Tuning a minibinder against a DUF3783 domain-containing protein

The starting design is an 88-residue minibinder, and its target is a DUF3783 domain-containing protein from Bacillota, possibly just one domain of it. All structures and binding outcomes here are computer predictions, not measurements.

Target sequence: MPQPVLLTYRVPAKHAAKLRVLAVRMGIRVRAVEKWEYIQPVGSFTGDCEGFESFYDGEGFSDQMLVMAHFPQSVFSRFLQELRAARLVFPLKCVLTESNRGWNSLELHEQLCEERDAIARGASAHDPEGGGIA

Starting design: MSKEEELLILLKKVAKALEEDDAEKAYKYLRQVIKATDDPQFTFTKRPGDKEVIIMILLALMDQLGIKSEEFKEVKEEVKKLRKELEQ

Backbone model:
């Protein structure tokens, strides 16, 4: 089984240190992704596909984001529980899949923002039939 | 109906959609489960054909819910079986 990999984006040093301790205890490799790499396929950071020579020189994004690659179910469940116990909140998280590993970090970030925003809108009463609202 | 009962209904809808191999419907109901729990830790990408991710998220969420009913346990075991079938 390949080692689990956690890609981190824009995580402040204080929180990054806590995150690193959690990850090491679970055998998760942490790889911080730099802005100049944002146009690479995210799978290139995890060994799932090849990168290319161009570098990104745009503004990127300021949100913190995590990408979880090669997490077995038990590691995935425990990692989320450990984040909660440590009071570390990362609303933008993604699981690496065959369908998204070719996307770059800008595309992933946009999709996660859309999902976050859709969930926030769905918390209102204006979507009762679609939700079978409890 | 209690919130636990309403949540269980939604969980059953996710499981049924997964059994029908309907990833779009499964994710639709999963989003309703996530909304009901109001837990930002479960914001994840959606894609057709990503049943493995839907199951992974669902199981992690069910682990955190703390519901003890026998019916809940049966749904959770059903989802675990669906995961094993995908691994075949």

The binder lays a long loop across the target, with a helix on either side. In the loop, Phe44 rests against target Met68, Phe76, Lys93 and Val95, while Asp39 forms a salt bridge with target Arg84. Helix 2 pairs Arg31 with target Glu115 and sets Ile34 against target Ile119. Helix 3 covers target Phe76 with Met56, Ile57 and Ala60. Mutations are always in the binder, and the starting design is initially the best design so far.

Candidate 1. F44R replaces the loop phenylalanine lying against target Met68, Phe76, Lys93 and Val95. The candidate ranks far lower and is dropped. It cannot be placed on the target with confidence, so its contacts are unknown. Putting a charge into a largely nonpolar patch is probably costly.

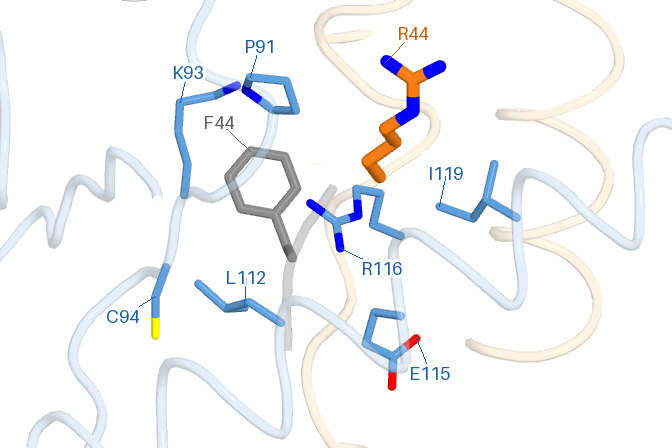
F44R laid onto the earlier pose near target Lys93, Cys94 and Glu115, with the old side chain gray, the new one orange and target residues blue. These views use one predicted model apiece and draw its polar contacts as dashes; the discussion ignores those that don't recur across predictions.

Candidate 2. A60E changes a helix 3 alanine that meets target Phe76 and Ser77, and R83K changes a helix 4 arginine that grazes target Gln73. Predicted affinity is lower, and neither is kept. Glu60 reaches target Leu80 and hydrogen-bonds to Ser77, while Lys83 leans on target Gln73. The hydrogen bond may not repay the cost of a carboxylate beside nonpolar residues, though either mutation could be responsible.

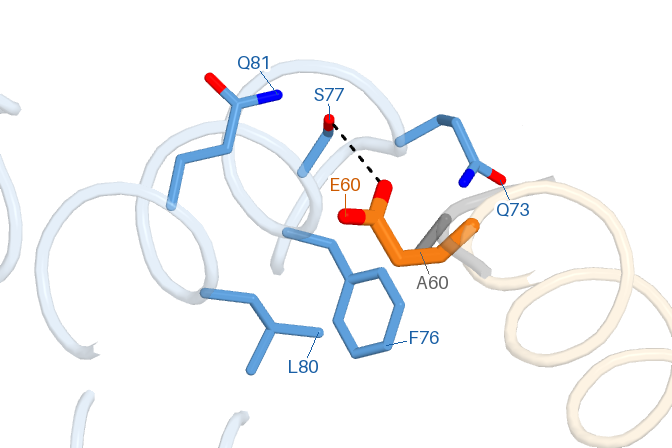
A60E beside target Phe76, Ser77 and Leu80.

Candidate 3. Q41S shortens a loop glutamine that touches target Leu83 and hydrogen-bonds to the backbone of target Leu88. The ranking hardly moves, and glutamine stays. Ser41 retains only the bond from its own backbone to target Lys93, suggesting that the glutamine side chain adds little.

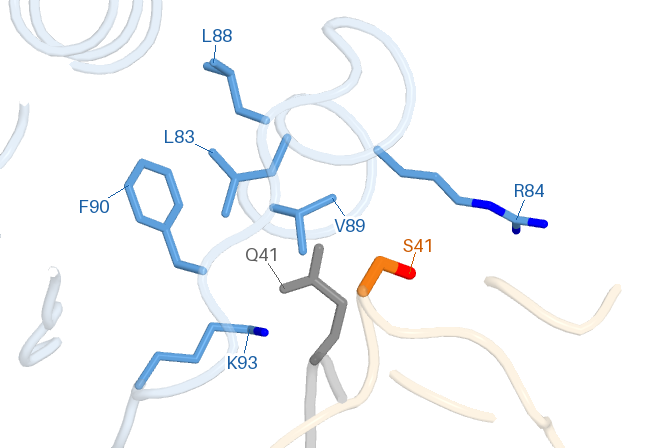
Q41S near target Leu83, Leu88 and Lys93.

Candidate 4. R31K alters the salt-bridge partner of target Glu115, and A60R enlarges the alanine facing target Phe76 and Ser77. This pair is predicted to bind far worse and is discarded. No reliable pose emerges. Arginine may be too bulky for position 60, or the shorter lysine may pair poorly with the glutamate; the effects cannot be separated.

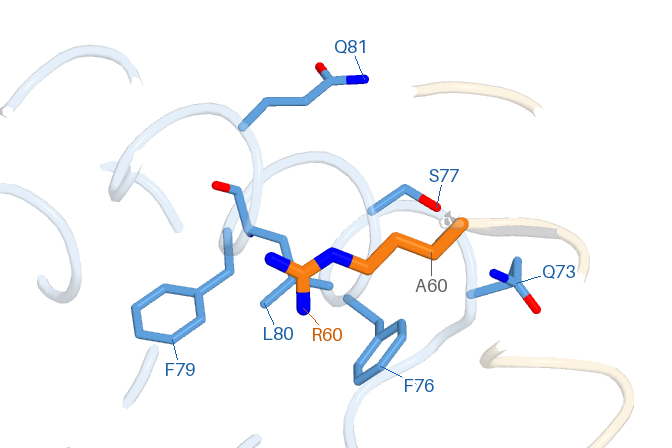
A60R laid onto the earlier pose near target Phe76, Ser77 and Leu80.

Candidate 5. V53S changes a helix 3 valine resting on target Val95, and R83L replaces the arginine near target Gln73. The candidate ranks lower and is set aside. Ser53 only skims target Val95 and Thr97, although Leu83 now meets target Gln73 and binder Asp50 meets target Thr97. Losing the nonpolar contact between the valines is a plausible cause, but R83L may contribute.

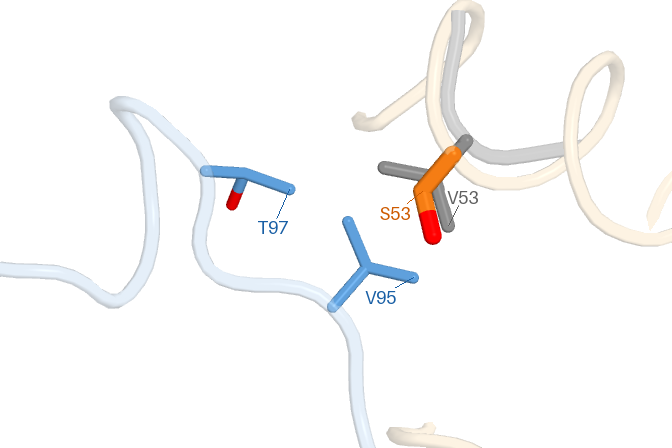
V53S beside target Val95 and Thr97.

Candidate 6. K46T replaces a loop lysine that lightly brushes target Gln111 and Glu115. Predicted affinity is higher, making this the best design so far. Thr46 itself only grazes target Glu115. Elsewhere, binder Lys35 gains contact with target Ala120, and binder Thr43 loses its hydrogen bond to the backbone of target Pro91. These contacts do not explain the gain; perhaps the branched threonine favors a useful loop shape.

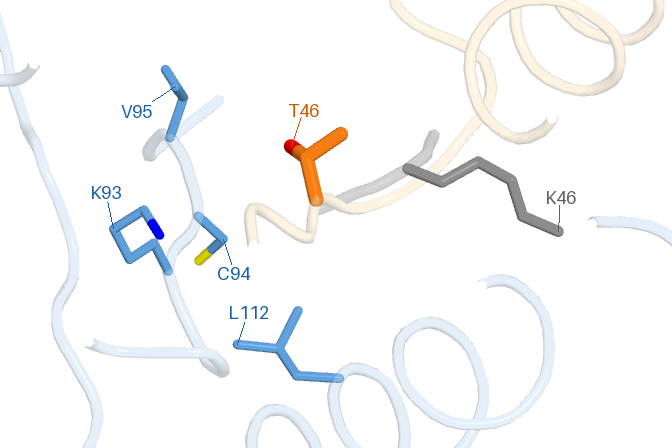
K46T near target Lys93, Cys94 and Val95, with the old binder laid onto the new pose.

Candidate 7. With K46T carried forward, D63R reverses the charge of a helix 3 aspartate that now makes only slight contact with target Ser77. It ranks about the same and is not adopted. Arg63 skirts target Ser77 and Gln81, so this position is probably too exposed for its charge to matter much.

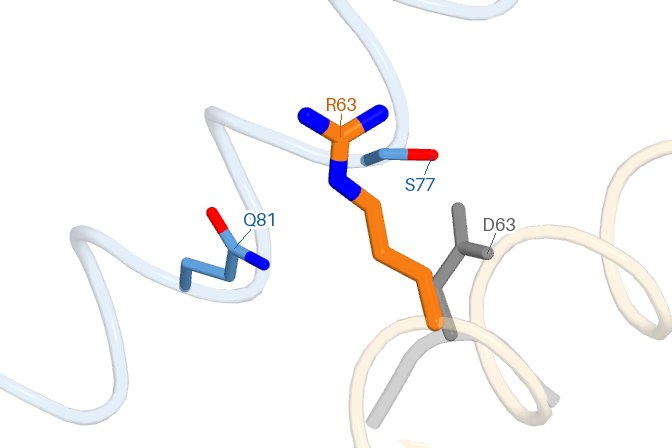
D63R beside target Ser77 and Gln81.

Candidate 8. Q41N trims the glutamine, which in the best design so far sits loosely by target Leu83, Arg84, Leu88 and Val89. Predicted binding is essentially unchanged, so Gln41 remains. Asn41 touches target Val89 and hydrogen-bonds to target Lys93 and the backbones of Leu88 and Phe90. Such bonds replace bonds to water, which may be why they bring no net gain.

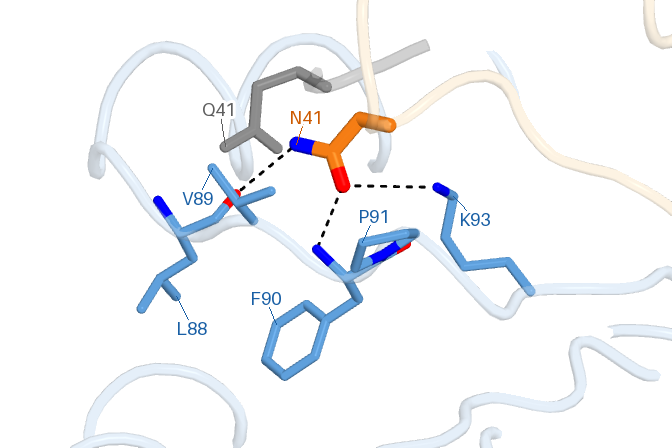
Q41N near target Leu88, Val89, Phe90 and Lys93, with the old binder laid onto the new pose.

Candidate 9. Q41K puts a positive charge in place of the same loosely held glutamine. The candidate is predicted to bind worse and is dropped. Lys41 makes only a backbone hydrogen bond to target Lys93. Serine did likewise without penalty, so the likelier trouble is a long, charged side chain near target Arg84 and Arg87.

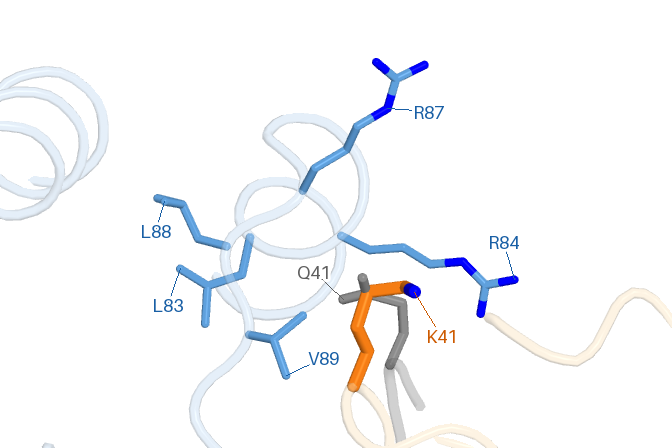
Q41K near target Leu83, Arg84 and Arg87.

Candidate 10. M56T shortens a helix 3 methionine spanning target Gln73 and Phe76, while R83H replaces the arginine now hydrogen-bonded to that glutamine. The pair ranks lower and is not kept. Thr56 still touches both target residues, and His83 meets target Gln73 without a hydrogen bond. The backbone bond from position 56 also disappears. These lost bonds, or threonine's poor fit to helices, could account for the decline.

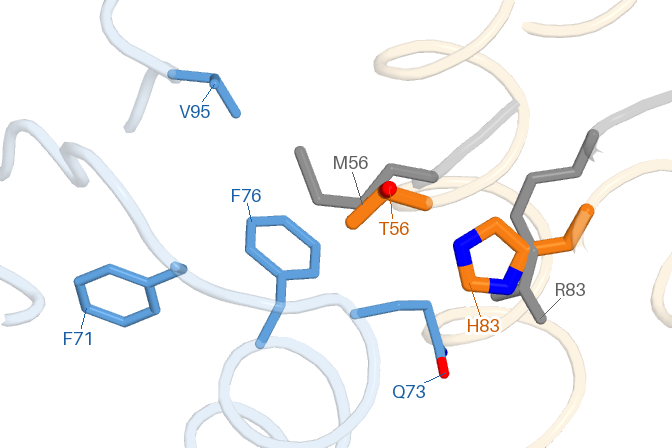
M56T and R83H near target Phe71, Gln73 and Phe76.

Candidate 11. F44R is now made in the design carrying Thr46, where Phe44 contacts target Met68, Phe76, Leu80 and Lys93. Predicted affinity is far lower, and the mutation is rejected. Arg44 contacts only target Cys94. It has left the hydrophobic patch, which supports the idea that this surface needs a nonpolar partner.

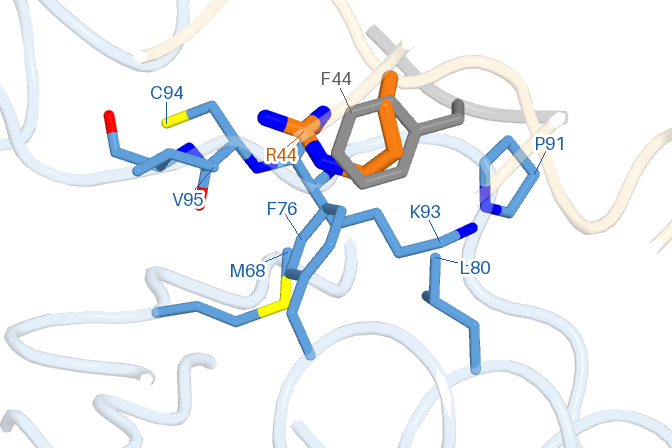
F44R with target Met68, Phe76, Leu80 and Cys94.

Candidate 12. Q64E gives a negative charge to the helix 3 residue lying against target Gln81. The ranking holds level, and Gln64 stays. Glu64 hydrogen-bonds to target Gln81 and forms a salt bridge with target Arg84, while binder Tyr27 and Lys35 lose packing against target Glu115 and Ala120. Those losses may offset the bridge, or water may screen it.

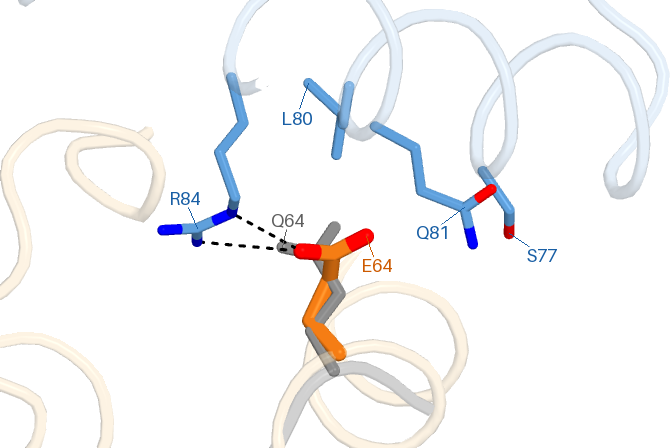
Q64E beside target Gln81 and Arg84.

Candidate 13. D50W puts a large aromatic group in place of a loop aspartate that just reaches target Thr97. The candidate ranks lower and is discarded. Trp50 finds no lasting partner. Binder Pro48 gains contact with target Asn100 and Trp103, but binder Arg47 leaves that tryptophan and binder Tyr27 loses its hold on target Glu115. The extra bulk seems to disturb other contacts while supplying none itself.

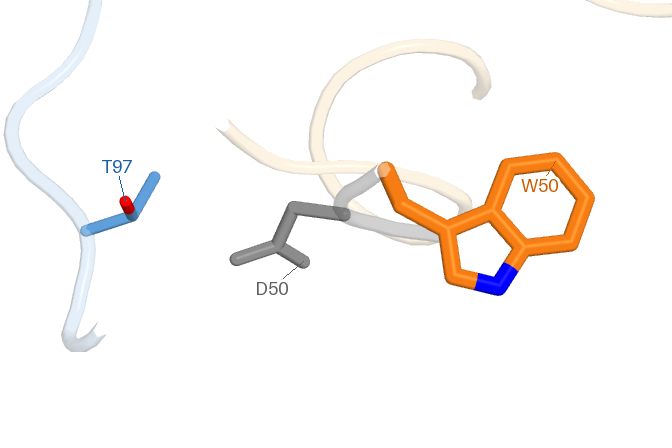
D50W near target Thr97.

Candidate 14. K35E reverses the charge of a helix 2 lysine lying along target Ile119 and Ala120. Predicted affinity is about the same, and lysine is retained. Glu35 still meets target Ile119, so the contact probably depends more on the side chain's carbon stem than on its charged tip.

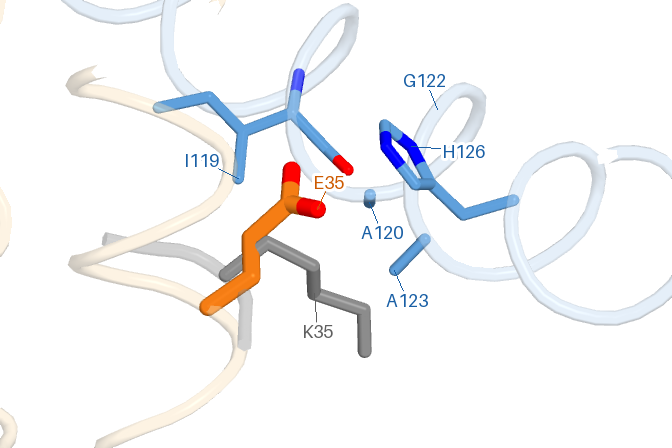
K35E beside target Ile119, Ala120 and Ala123.

Candidate 15. R47Q changes the loop arginine resting on target Trp103, and M56F changes the methionine over target Gln73 and Phe76. Together they rank level with the best design so far, and neither is adopted. Gln47 hydrogen-bonds to target Ser99, and Phe56 spreads onto target Phe71, Pro72 and Val95. However, binder Phe44 loses target Met68 and binder Val53 loses target Val95, so packing may simply be redistributed.

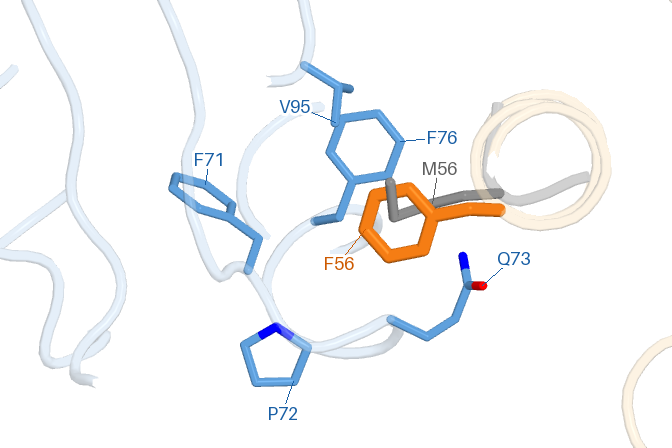
M56F among target Phe71, Pro72, Gln73, Phe76 and Val95.

Candidate 16. Q41Y replaces the glutamine sitting loosely by target Leu83, Arg84, Leu88 and Val89, and L59I changes a helix 3 contact with target Gln73. The candidate is predicted to bind better, and both mutations join the best design so far. Tyr41 lies against target Leu83, Arg84, Arg87 and Val89, while Ile59 keeps leucine's partner. An aromatic ring suits both aliphatic side chains and the flat ends of arginines, so tyrosine is a plausible source of the gain, although it is not tested alone.

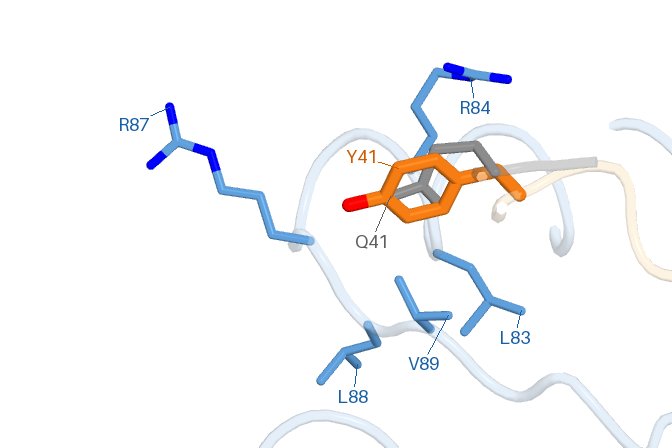
Q41Y among target Leu83, Arg84, Arg87 and Val89.

Candidate 17. T43V and F44M change neighbors in the loop. Thr43 touches target Pro91 and hydrogen-bonds to target Lys93, while Phe44 contacts target Phe76, Leu80 and Lys93. The pair ranks higher and becomes the best design so far. The pose shifts, and Val43 takes over the patch formed by target Met68, Phe76 and Leu80. Met44 instead lies among target Leu92, Leu112, Glu115, Arg116 and Ile119, bonding backbone to backbone with target Lys93. The mutations probably cooperate, letting the loop cover both surfaces with nonpolar side chains.

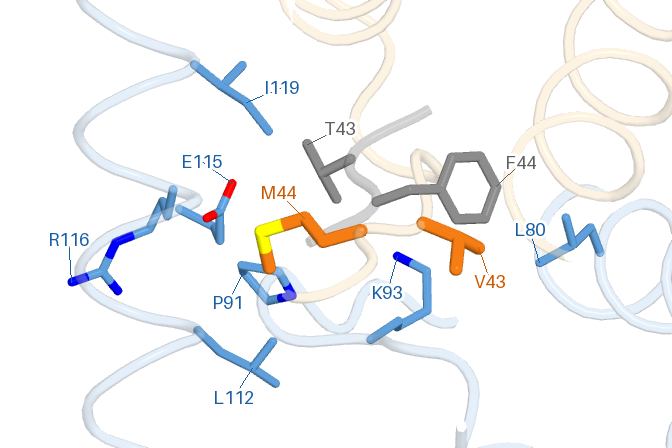
T43V and F44M with target Leu80, Lys93, Leu112 and Ile119.

Candidate 18. Y41Q removes the ring lying on target Leu83, Arg84 and Val89, and Q64L replaces a glutamine now hydrogen-bonded to that arginine. Predicted affinity is lower, so neither is kept. Gln41 loses target Val89 but bonds to the backbone of target Leu88. Leu64 touches target Leu80, Gln81 and Arg84, though it can hydrogen-bond only through its backbone. Losing either the ring or the amide at position 64 could be responsible.

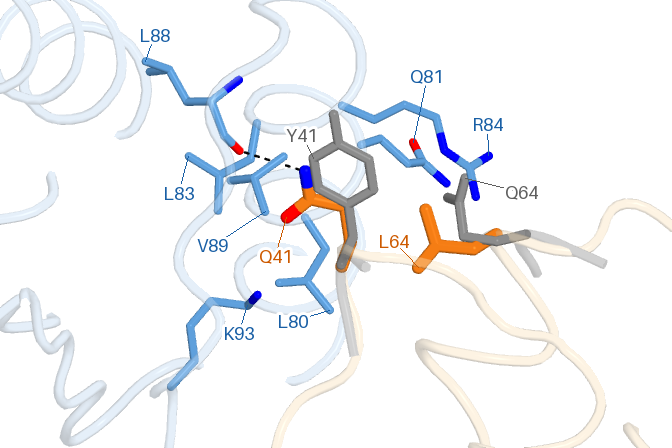
Y41Q and Q64L near target Leu80, Leu83, Arg84 and Val89.

Candidate 19. R47P replaces an arginine now in faint contact with target Trp103 and Glu115, and Q64L again replaces the glutamine bonded to target Arg84. The candidate ranks lower and is dropped. Pro47 meets target Gln111 and Glu115, and Leu64 sits as in candidate 18. Meanwhile, binder Tyr27, Arg31 and Phe42 lose packing against target Glu115, Ala118 and Ile119, respectively. Q64L is suspect because both candidates share it, but proline may also constrain the loop unfavorably.

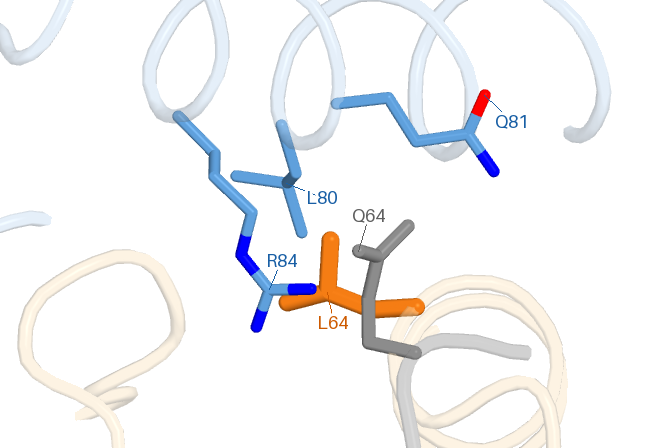
Q64L beside target Leu80, Gln81 and Arg84.

The best design overall is candidate 17, which carries Q41Y, T43V, F44M, K46T and L59I. It ranks far higher than the starting design, and its interface is predicted with confidence.

Final design: MSKEEELLILLKKVAKALEEDDAEKAYKYLRQVIKATDDPYFVMTTRPGDKEVIIMILIALMDQLGIKSEEFKEVKEEVKKLRKELEQ

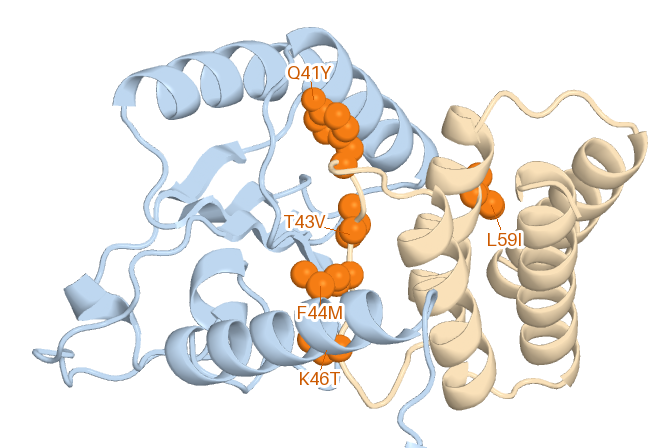
The final complex, with the target pale blue, the binder pale orange and the side chains that differ from the start as orange spheres.

For this target, the predictions favor a binder loop whose backbone hydrogen-bonds to target Lys93 while its side chains cover the surrounding nonpolar surfaces. The best arrangement has an aromatic residue at position 41 against target Leu83, Arg84 and Val89, a small hydrophobic one at 43 against target Met68, Phe76 and Leu80, and a flexible hydrophobic one at 44 reaching target Leu112 and Ile119. Threonine is preferred to lysine at 46, the only gain traced to a single mutation.

Around the loop, the higher-ranking designs keep nonpolar residues at 53, 56 and 57 and a small alanine at 60, together covering target Phe76 and Val95. They also keep binder Arg31 paired with target Glu115, binder Asp39 and Gln64 with target Arg84, and binder Arg83 with target Gln73, although their separate contributions are unresolved. Charge appears to matter little at 35 and 63. The predictions argue against arginine at 44, lysine at 41 and tryptophan at 50 and, less certainly, against large charged residues at 60 and leucine at 64. Extra hydrogen bonds or salt bridges are not enough on their own to raise predicted affinity.